# Mutations in a minibinder against an AbiEii/AbiGii family nucleotidyl transferase

## The starting design

The starting design was a 77-residue minibinder with an arginine-rich N-terminal loop and three helices. Its target was a Mycobacteriaceae nucleotidyl transferase of the AbiEii/AbiGii toxin family, possibly a single domain of it. All structures and outcomes described here are model predictions, not experimental results.

Target sequence: MEQLPGFLGEVAAVVLPALETLDIALAGGNGLRAHGVTTRPSNDLDTYSASFETAIYEQAGQLVLDAARAAGWNAELEIASDWFRGITIWRPGTNPERDSVGIDIGQEYRTRSAQRMARGGLVMDLDDISAGKCRALCDRREAHDFADVACLLTHPGWNLDRLYANAKTAVPKLSPA

Starting binder sequence: RRRLRRRLSEDEREFLEDMAENAEEYKELMVEAGLELRKIFGDLEGFEDEEEYEEYMREQAEEYMAEMAAILEEDER

The predicted pose of the binder on its target:
């Protein structure tokens, strides 16, 4: 499992273990990076719970705020809704508009157990991350989603058939080719 | 989404340098991935035909490449 660089990696090593007790796992671009699929730069930690219990997201947000502050960082809750938390984390004395890490806690289905990272915390199984990317693309997601899928399709052991199989389990109404 | 302004790690820089050197290949790979996914899923919202979707994909690929180039340029300063 690949390590995340710099301050992003320091934050991940603190907040992802804090979220592990709620079975919340890293995915998205930095989840792909943790699996060795891409090395594109990103300062966003996209994490997910499989639960629809709104209390999980409240608890997760508080765990992140507390863990980041205990580590000596500033942390601010930017967005909160029933199944989402968005938090900005930065070093004291730096500008959060420039030198911050964002962590999002959202909801996503899983078909496999999350995997433990070397520095602690959970990352979603690569097959489940791929299914989430397919869902994002169906929703006309941003350019980095297309780039991530392109990288995944060139990754050893990956091809369009595997991606489709994963997408079909996550979105059962998808048309067969 | 947070703008990336930190210094790049070596592997991040190598990734962006590879993209810059092979920009047309990366753009075509992104467009191909999108077109193949459209054929498989068959229900990509908001597009009347494949030509409209391909144009959207090319716009996204161009925008992405420009964003990545800007990150690399800022790091070189």
């Amino acid at each position: 499992m690949e390590q995340l660089p710099g301050f992003l990696g320091e934050v991940a090593a603190v907040v992802l273990p804090a979220l592990e007790t709620l079975d919340i796992a890293l995915a998205g671009g930095n989840g792909l990076r943790a699996h060795g699929v891409t090395t594109r730069p990103s300062n966003d930690l996209d994490t997910y719970s499989a639960s629809f219990e709104t209390a999980i997201y409240e608890q997760a947000g508080q765990l992140v705020l507390d863990a980041a502050r205990a580590a000596g960082w500033n942390a601010e809750l930017e967005i909160a809704s029933d199944w989402f938390r968005g938090i900005t984390i930065w070093r004291p004395g730096t500008n959060p508009e420039r030198d911050s890490v964002g962590i999002d806690i959202g909801q996503e289905y899983r078909t496999r157990s999350a995997q433990r990272m070397a520095r602690g915390g959970l990352v979603m199984d690569l097959d489940d991350i791929s299914a989430g990317k397919c869902r994002a693309l169906c929703d006309r997601r941003e350019a980095h989603d297309f780039a991530d899928v392109a990288c995944l399709l060139t990754h050893p052991g990956w091809n369009l058939d595997r991606l489709y199989a994963n997408a079909k389990t996550a979105v059962p109404k998808l048309s067969p080719a | 989404r947070r703008r990336l302004r930190r210094r790049l790690s070596e592997d991040e820089r190598e990734f962006l340098e590879d993209m810059a050197e092979n920009a047309e290949e990366y753009k075509e790979l992104m467009v191909e991935a999108g077109l193949e996914l459209r054929k498989i899923f068959g229900d990509l919202e908001g597009f009347e035909d494949e030509e409209e979707y391909e144009e959207y994909m090319r716009e996204q690929a161009e925008e992405y490449m420009a964003e990545m180039a800007a990150i690399l340029e800022e790091d070189e300063r």

The binder's N-terminal loop and helix 1 lay along target loop T39–N43, with binder E12 forming a salt bridge to target R33. Helix 2 presented M30, L37, I40 and F41 to a largely nonpolar helical surface that included target L137, C138, A147 and Y164. Helix 3 met target A143 and F146. Each round mutated the incumbent, the best design so far. Below, residues belong to the binder unless marked as the target's.

## Round 1: R2V

The R2V variant was predicted to bind about as well as the incumbent and was not kept. In the N-terminal loop, R2 had formed a salt bridge with target D44 and a hydrogen bond with target T88. Valine could make neither and only grazed target S100, suggesting that these polar contacts contributed little.

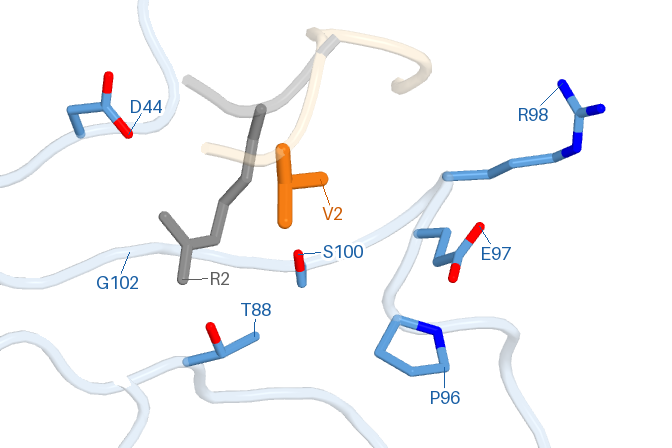
R2V near target D44, T88 and S100, with the old side chain gray, the new one orange and target residues blue. These views use one predicted model apiece and draw its polar contacts as dashes; a bond that most other predictions lack is treated as absent in the text.

## Round 2: R1M, R2E, D11A and F15Y

The binder carrying R1M, R2E, D11A and F15Y showed a predicted loss of affinity and was dropped. Positions 1 and 2 lost their salt bridges to target E142 and D44. In helix 1, A11 still touched target T39 but without the backbone hydrogen bond, while Y15 traded target C151 for P41. No single mutation could be blamed.

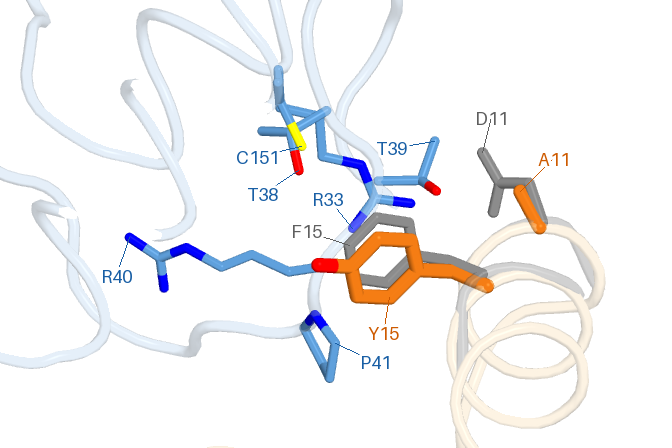
F15Y and D11A beside target T39, R40, P41 and C151.

## Round 3: R5E and I40F

With R5E and I40F, the design performed on par with the incumbent in the prediction and was set aside. E5 turned a like-charge encounter with target R98 into a salt bridge. In helix 2, F40 kept target Y164 but lost L160. The effects may have been small or may have cancelled.

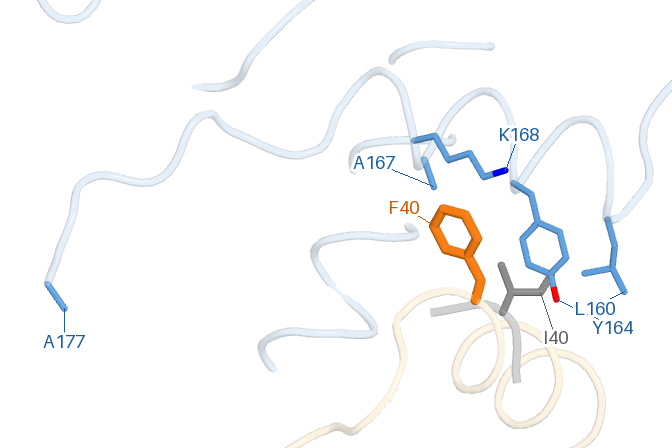
I40F near target L160 and Y164.

## Round 4: F15I and F41K

The F15I/F41K variant behaved as a weaker binder in the model and was dropped. I15 exchanged target T39, R40 and C151 for T38. F41, in helix 2, had nestled among target C134, C138, A167 and L174; lysine kept only C138 of these and formed a salt bridge with target D139. The binder also shifted, so the loss could not be traced to either site.

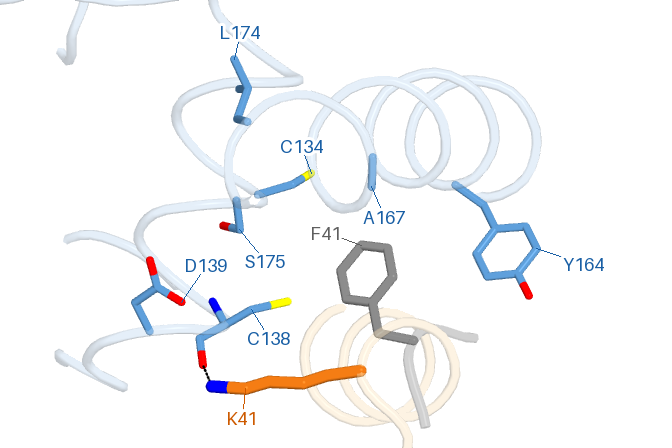
F41K among target C134, C138, D139, A167 and L174.

## Round 5: D11Q and F41E

D11Q and F41E together left predicted binding about the same and were not kept. Q11 preserved the contacts with target T39, whereas E41 retained only target C138. Replacing an aromatic ring with a charge at a nonpolar site might have been costly, and the contacts did not explain why it was tolerated.

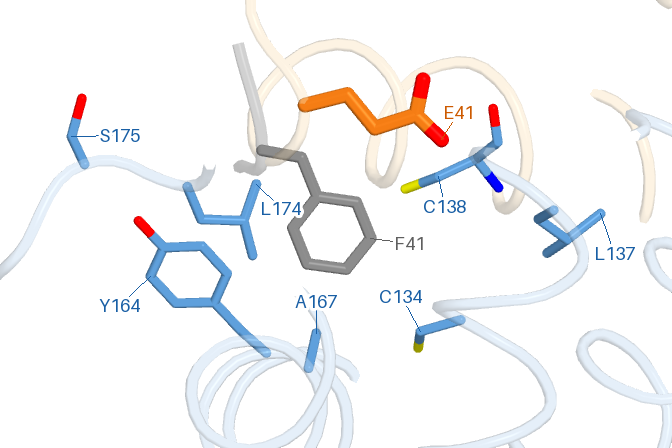
F41E near target C134, C138, A167 and L174.

## Round 6: M30F

The M30F variant was predicted to bind worse than the incumbent and was discarded. This helix 2 position kept target A143 and A147 and added F146, but Q60 in helix 3 lost its hold on target A143, including a hydrogen bond to the backbone. The rigid ring may have crowded a junction that flexible methionine fitted.

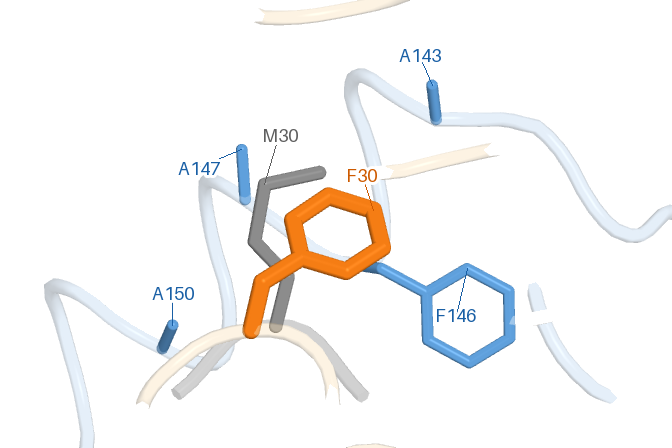
M30F against target A143, F146 and A147.

## Round 7: L4I

The binder carrying L4I showed a predicted gain in affinity and became the incumbent. Both side chains rested against target P41, S42 and N43, so the contacts did not account for the gain. Isoleucine branches closer to the backbone and may have steadied the binder's loop or fitted more snugly.

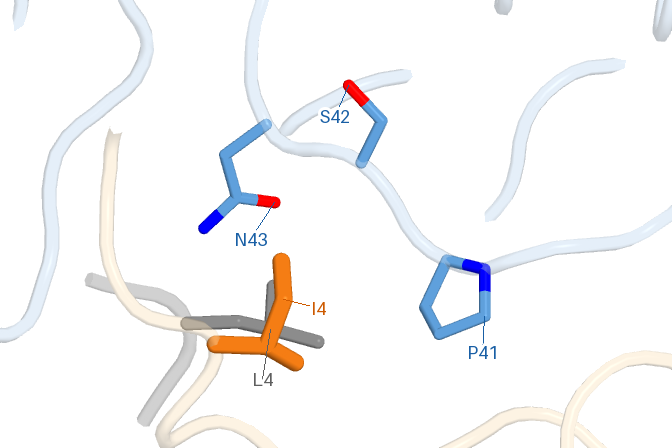
L4I alongside target P41, S42 and N43.

## Round 8: F15Y and E45L

The F15Y/E45L variant was predicted to outperform the incumbent, and both mutations were carried forward. Y15 kept target T39 and R40 but lost C151. In helix 2, E45 had leaned on target R141; leucine reached target L137 and C138 and made a backbone hydrogen bond to R141. L37 also gained target F146, while D11 lost contacts. Burying leucine against nonpolar residues was a plausible source of the gain, although this round did not isolate it.

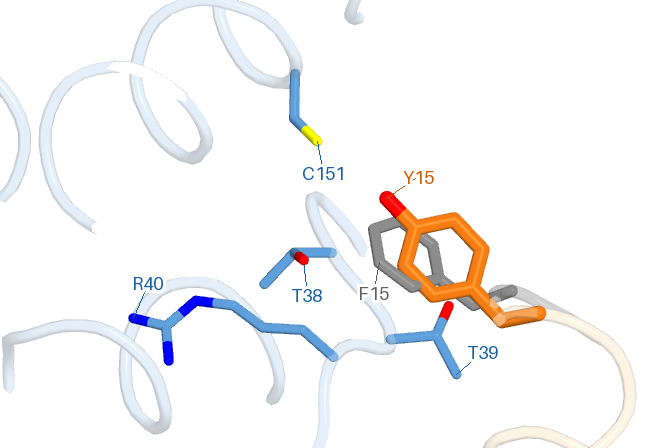
F15Y beside target T39, R40 and C151.

## Round 9: L45Q

Variant L45Q behaved as a much weaker binder in the model, so leucine stayed. Glutamine touched only target R141, giving up the packing with L137 and C138 and the backbone hydrogen bond. Nearby, Y56 lost target R141 and Q60 lost its packing against target A143. This single mutation suggested that a nonpolar residue at position 45 anchored the surrounding interface.

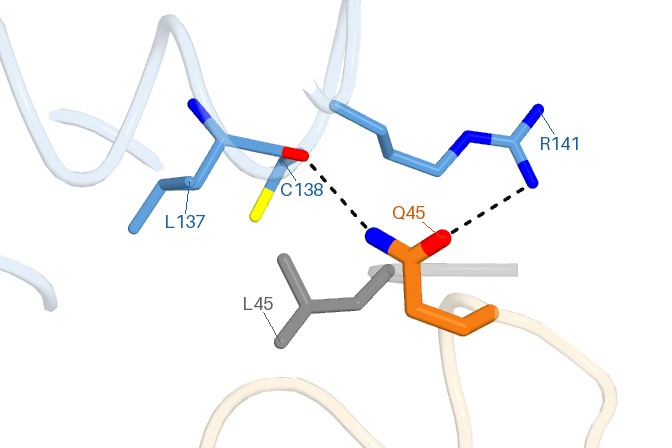
L45Q near target L137, C138 and R141.

## Round 10: D11E and L45E

D11E and L45E together sharply impaired predicted binding and were discarded. E11 gained a salt bridge with target R33, but E45 made no lasting contact, and neighbouring L44 lost target K173 and L174. Given round 9, removal of the leucine was the likelier cause.

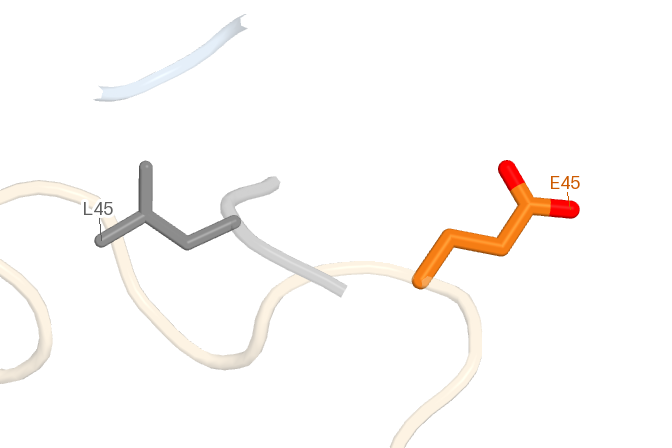
L45E, with the old binder overlaid on the new pose and no target residue near enough to draw.

## Round 11: R1Q, G34F, L44M and Q60K

The variant with R1Q, G34F, L44M and Q60K was predicted to bind better and became the incumbent. Q1 gave up the salt bridge to target E142. In helix 2, G34 had scarcely reached target F146, whereas phenylalanine covered F146, A147 and A150. M44 added target C138 to K173 and L174. K60 moved its hydrogen bond from the backbone of target A143 to that of R141 and gained F146. Fuller nonpolar packing probably helped, but the credit could not be divided.

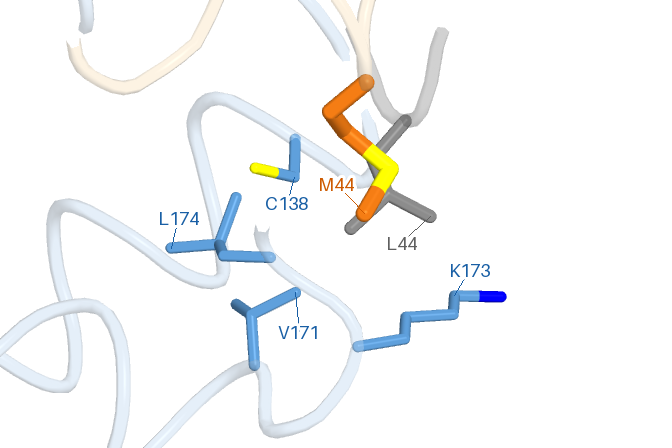
L44M among target C138, V171, K173 and L174.

## Round 12: Q1M, R2E, S9D and I40L

The binder carrying Q1M, R2E, S9D and I40L showed essentially no change in predicted affinity and was not kept. M1 had no stable partner, and position 2 exchanged target D44 and D104 for N43. D9 added a salt bridge to target R33, while L40 matched isoleucine's contacts with target L160, L163 and Y164. Rearranging the loop's polar contacts apparently brought no net benefit.

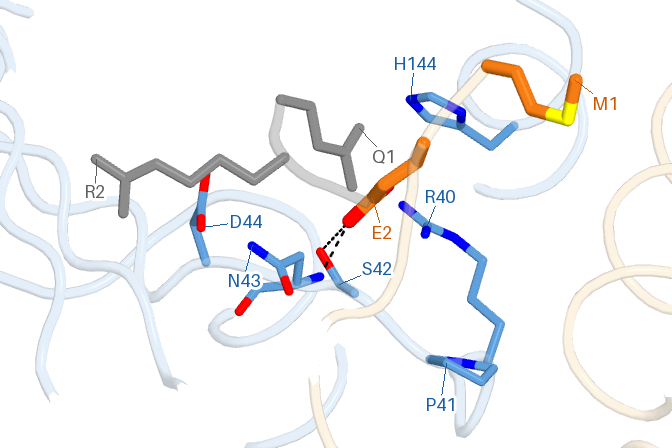
R2E and Q1M near target S42, N43 and D44, with the old binder overlaid on the new pose.

## Round 13: R3K and K60F

With R3K and K60F, the design performed far worse in the prediction and was dropped. F60 kept target A143 and F146 but could not donate lysine's hydrogen bond to the backbone of target R141. The pose shifted: K3 engaged target E76 and E78, and I4 left target P41 and S42. Either mutation could have caused this displacement.

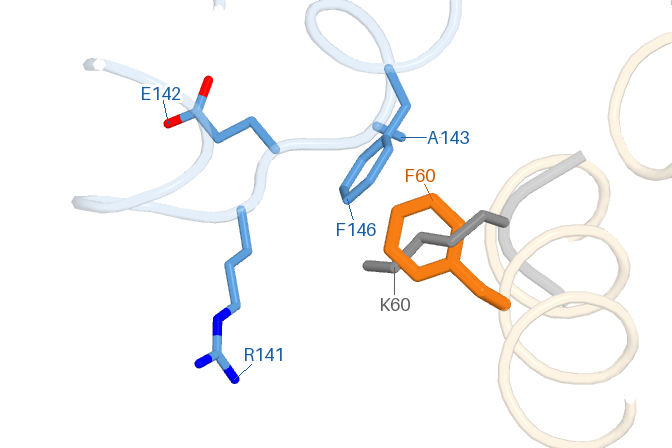
K60F near target R141, A143 and F146.

## Round 14: R2E

Variant R2E was modelled as equivalent to the incumbent and was not adopted. Glutamate lost the contact with target D44 and the salt bridge to D104, and only brushed target S42 and N43. Tolerance of a charge reversal agreed with round 1 in suggesting that this position mattered little.

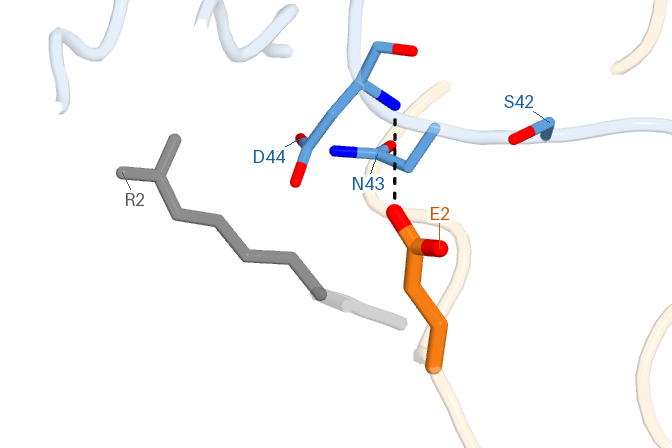
R2E near target S42, N43 and D44, with the old binder overlaid on the new pose.

## Round 15: F41M

F41M did not appreciably move predicted binding, and phenylalanine was retained. Methionine kept target L137 and exchanged C134, C138 and A167 for F146 and V149. Together with round 5, this suggested that the site did not require an aromatic ring.

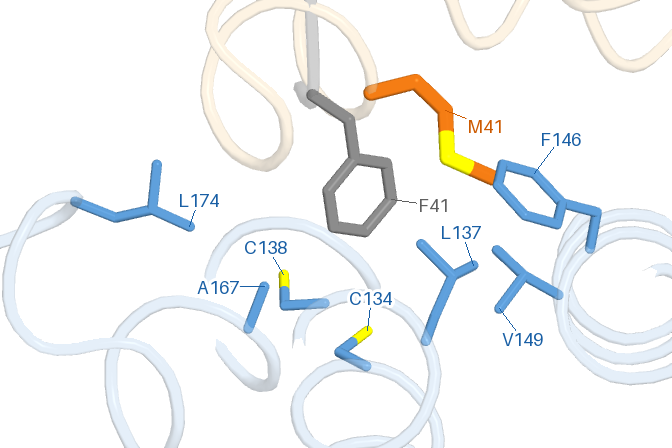
F41M among target C134, L137, C138, F146 and V149.

## Round 16: Q1K and Y15F

The Q1K/Y15F variant was predicted to match the incumbent and was set aside. K1 gained a salt bridge to target D44, and F15 touched target T39 and R40 as tyrosine had. The hydroxyl thus appeared dispensable, further pointing to E45L as the source of the gain in round 8.

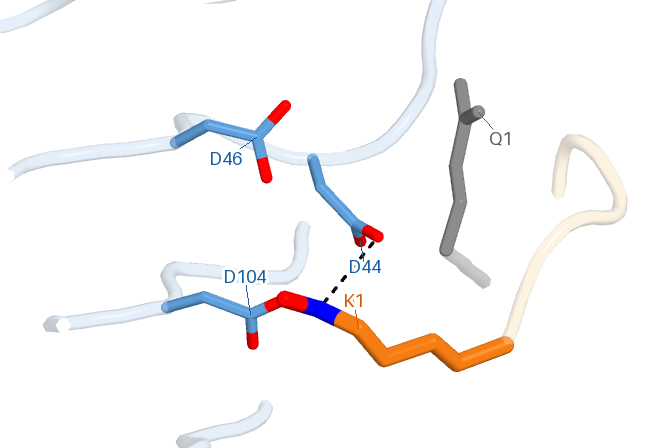
Q1K near target D44, D46 and D104, with the old binder overlaid on the new pose.

## Round 17: I4L, M44L, L45E and K60Q

The binder carrying the reversions I4L, M44L, L45E and K60Q showed a large predicted loss of affinity and was discarded. Positions 4 and 44 kept their partners. E45 lost target L137, R141 and F146, and Q60 lost target A143 and the hydrogen bond to R141. The result fitted the earlier losses at position 45, though the other reversions may have contributed.

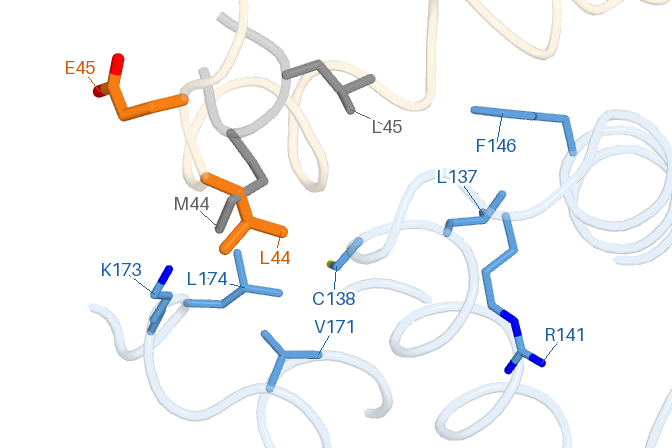
M44L and L45E near target L137, C138, R141, F146 and L174.

## The final design

The best design was that of round 11, carrying R1Q, L4I, F15Y, G34F, L44M, E45L and Q60K. It was predicted to bind far better than the starting design, with a confidently modelled interface.

Final binder sequence: QRRIRRRLSEDEREYLEDMAENAEEYKELMVEAFLELRKIFGDMLGFEDEEEYEEYMREKAEEYMAEMAAILEEDER

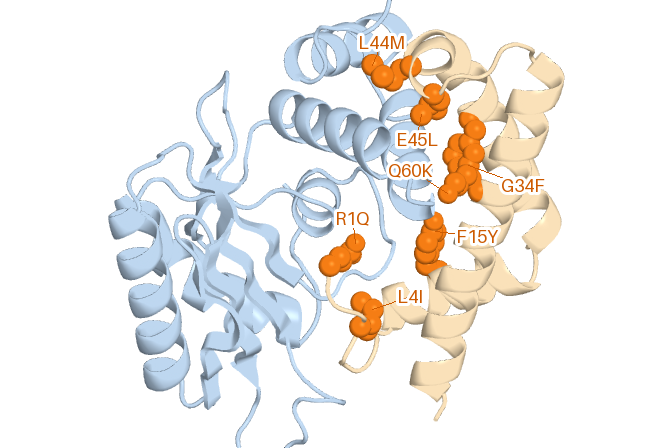
The final complex, with the target pale blue, the binder pale orange and side chains that differ from the start as orange spheres.

## What the predictions favor

The predictions favored nonpolar coverage of the target surface around L137, C138 and F146. The clearest preference was for leucine at binder position 45, as every variant that replaced it with glutamine or glutamate fared far worse. F34, M44 and K60 were favored as part of a group, supplying a ring over target F146–A150, a flexible chain between target C138 and L174, and a hydrogen bond to the backbone of target R141. I40 and F41 extended this surface but tolerated some substitutions.

Along target loop T39–N43, isoleucine was preferred to leucine at position 4, and either phenylalanine or tyrosine served at position 15. Variants with new salt bridges from positions 1, 5 or 9 brought no net predicted gain, and position 2 accepted positive, negative and nonpolar side chains. The predictions argued against polar residues at position 45 and phenylalanine at position 30. They also disfavored F15I with F41K and R3K with K60F, pairs that shifted the binder's pose.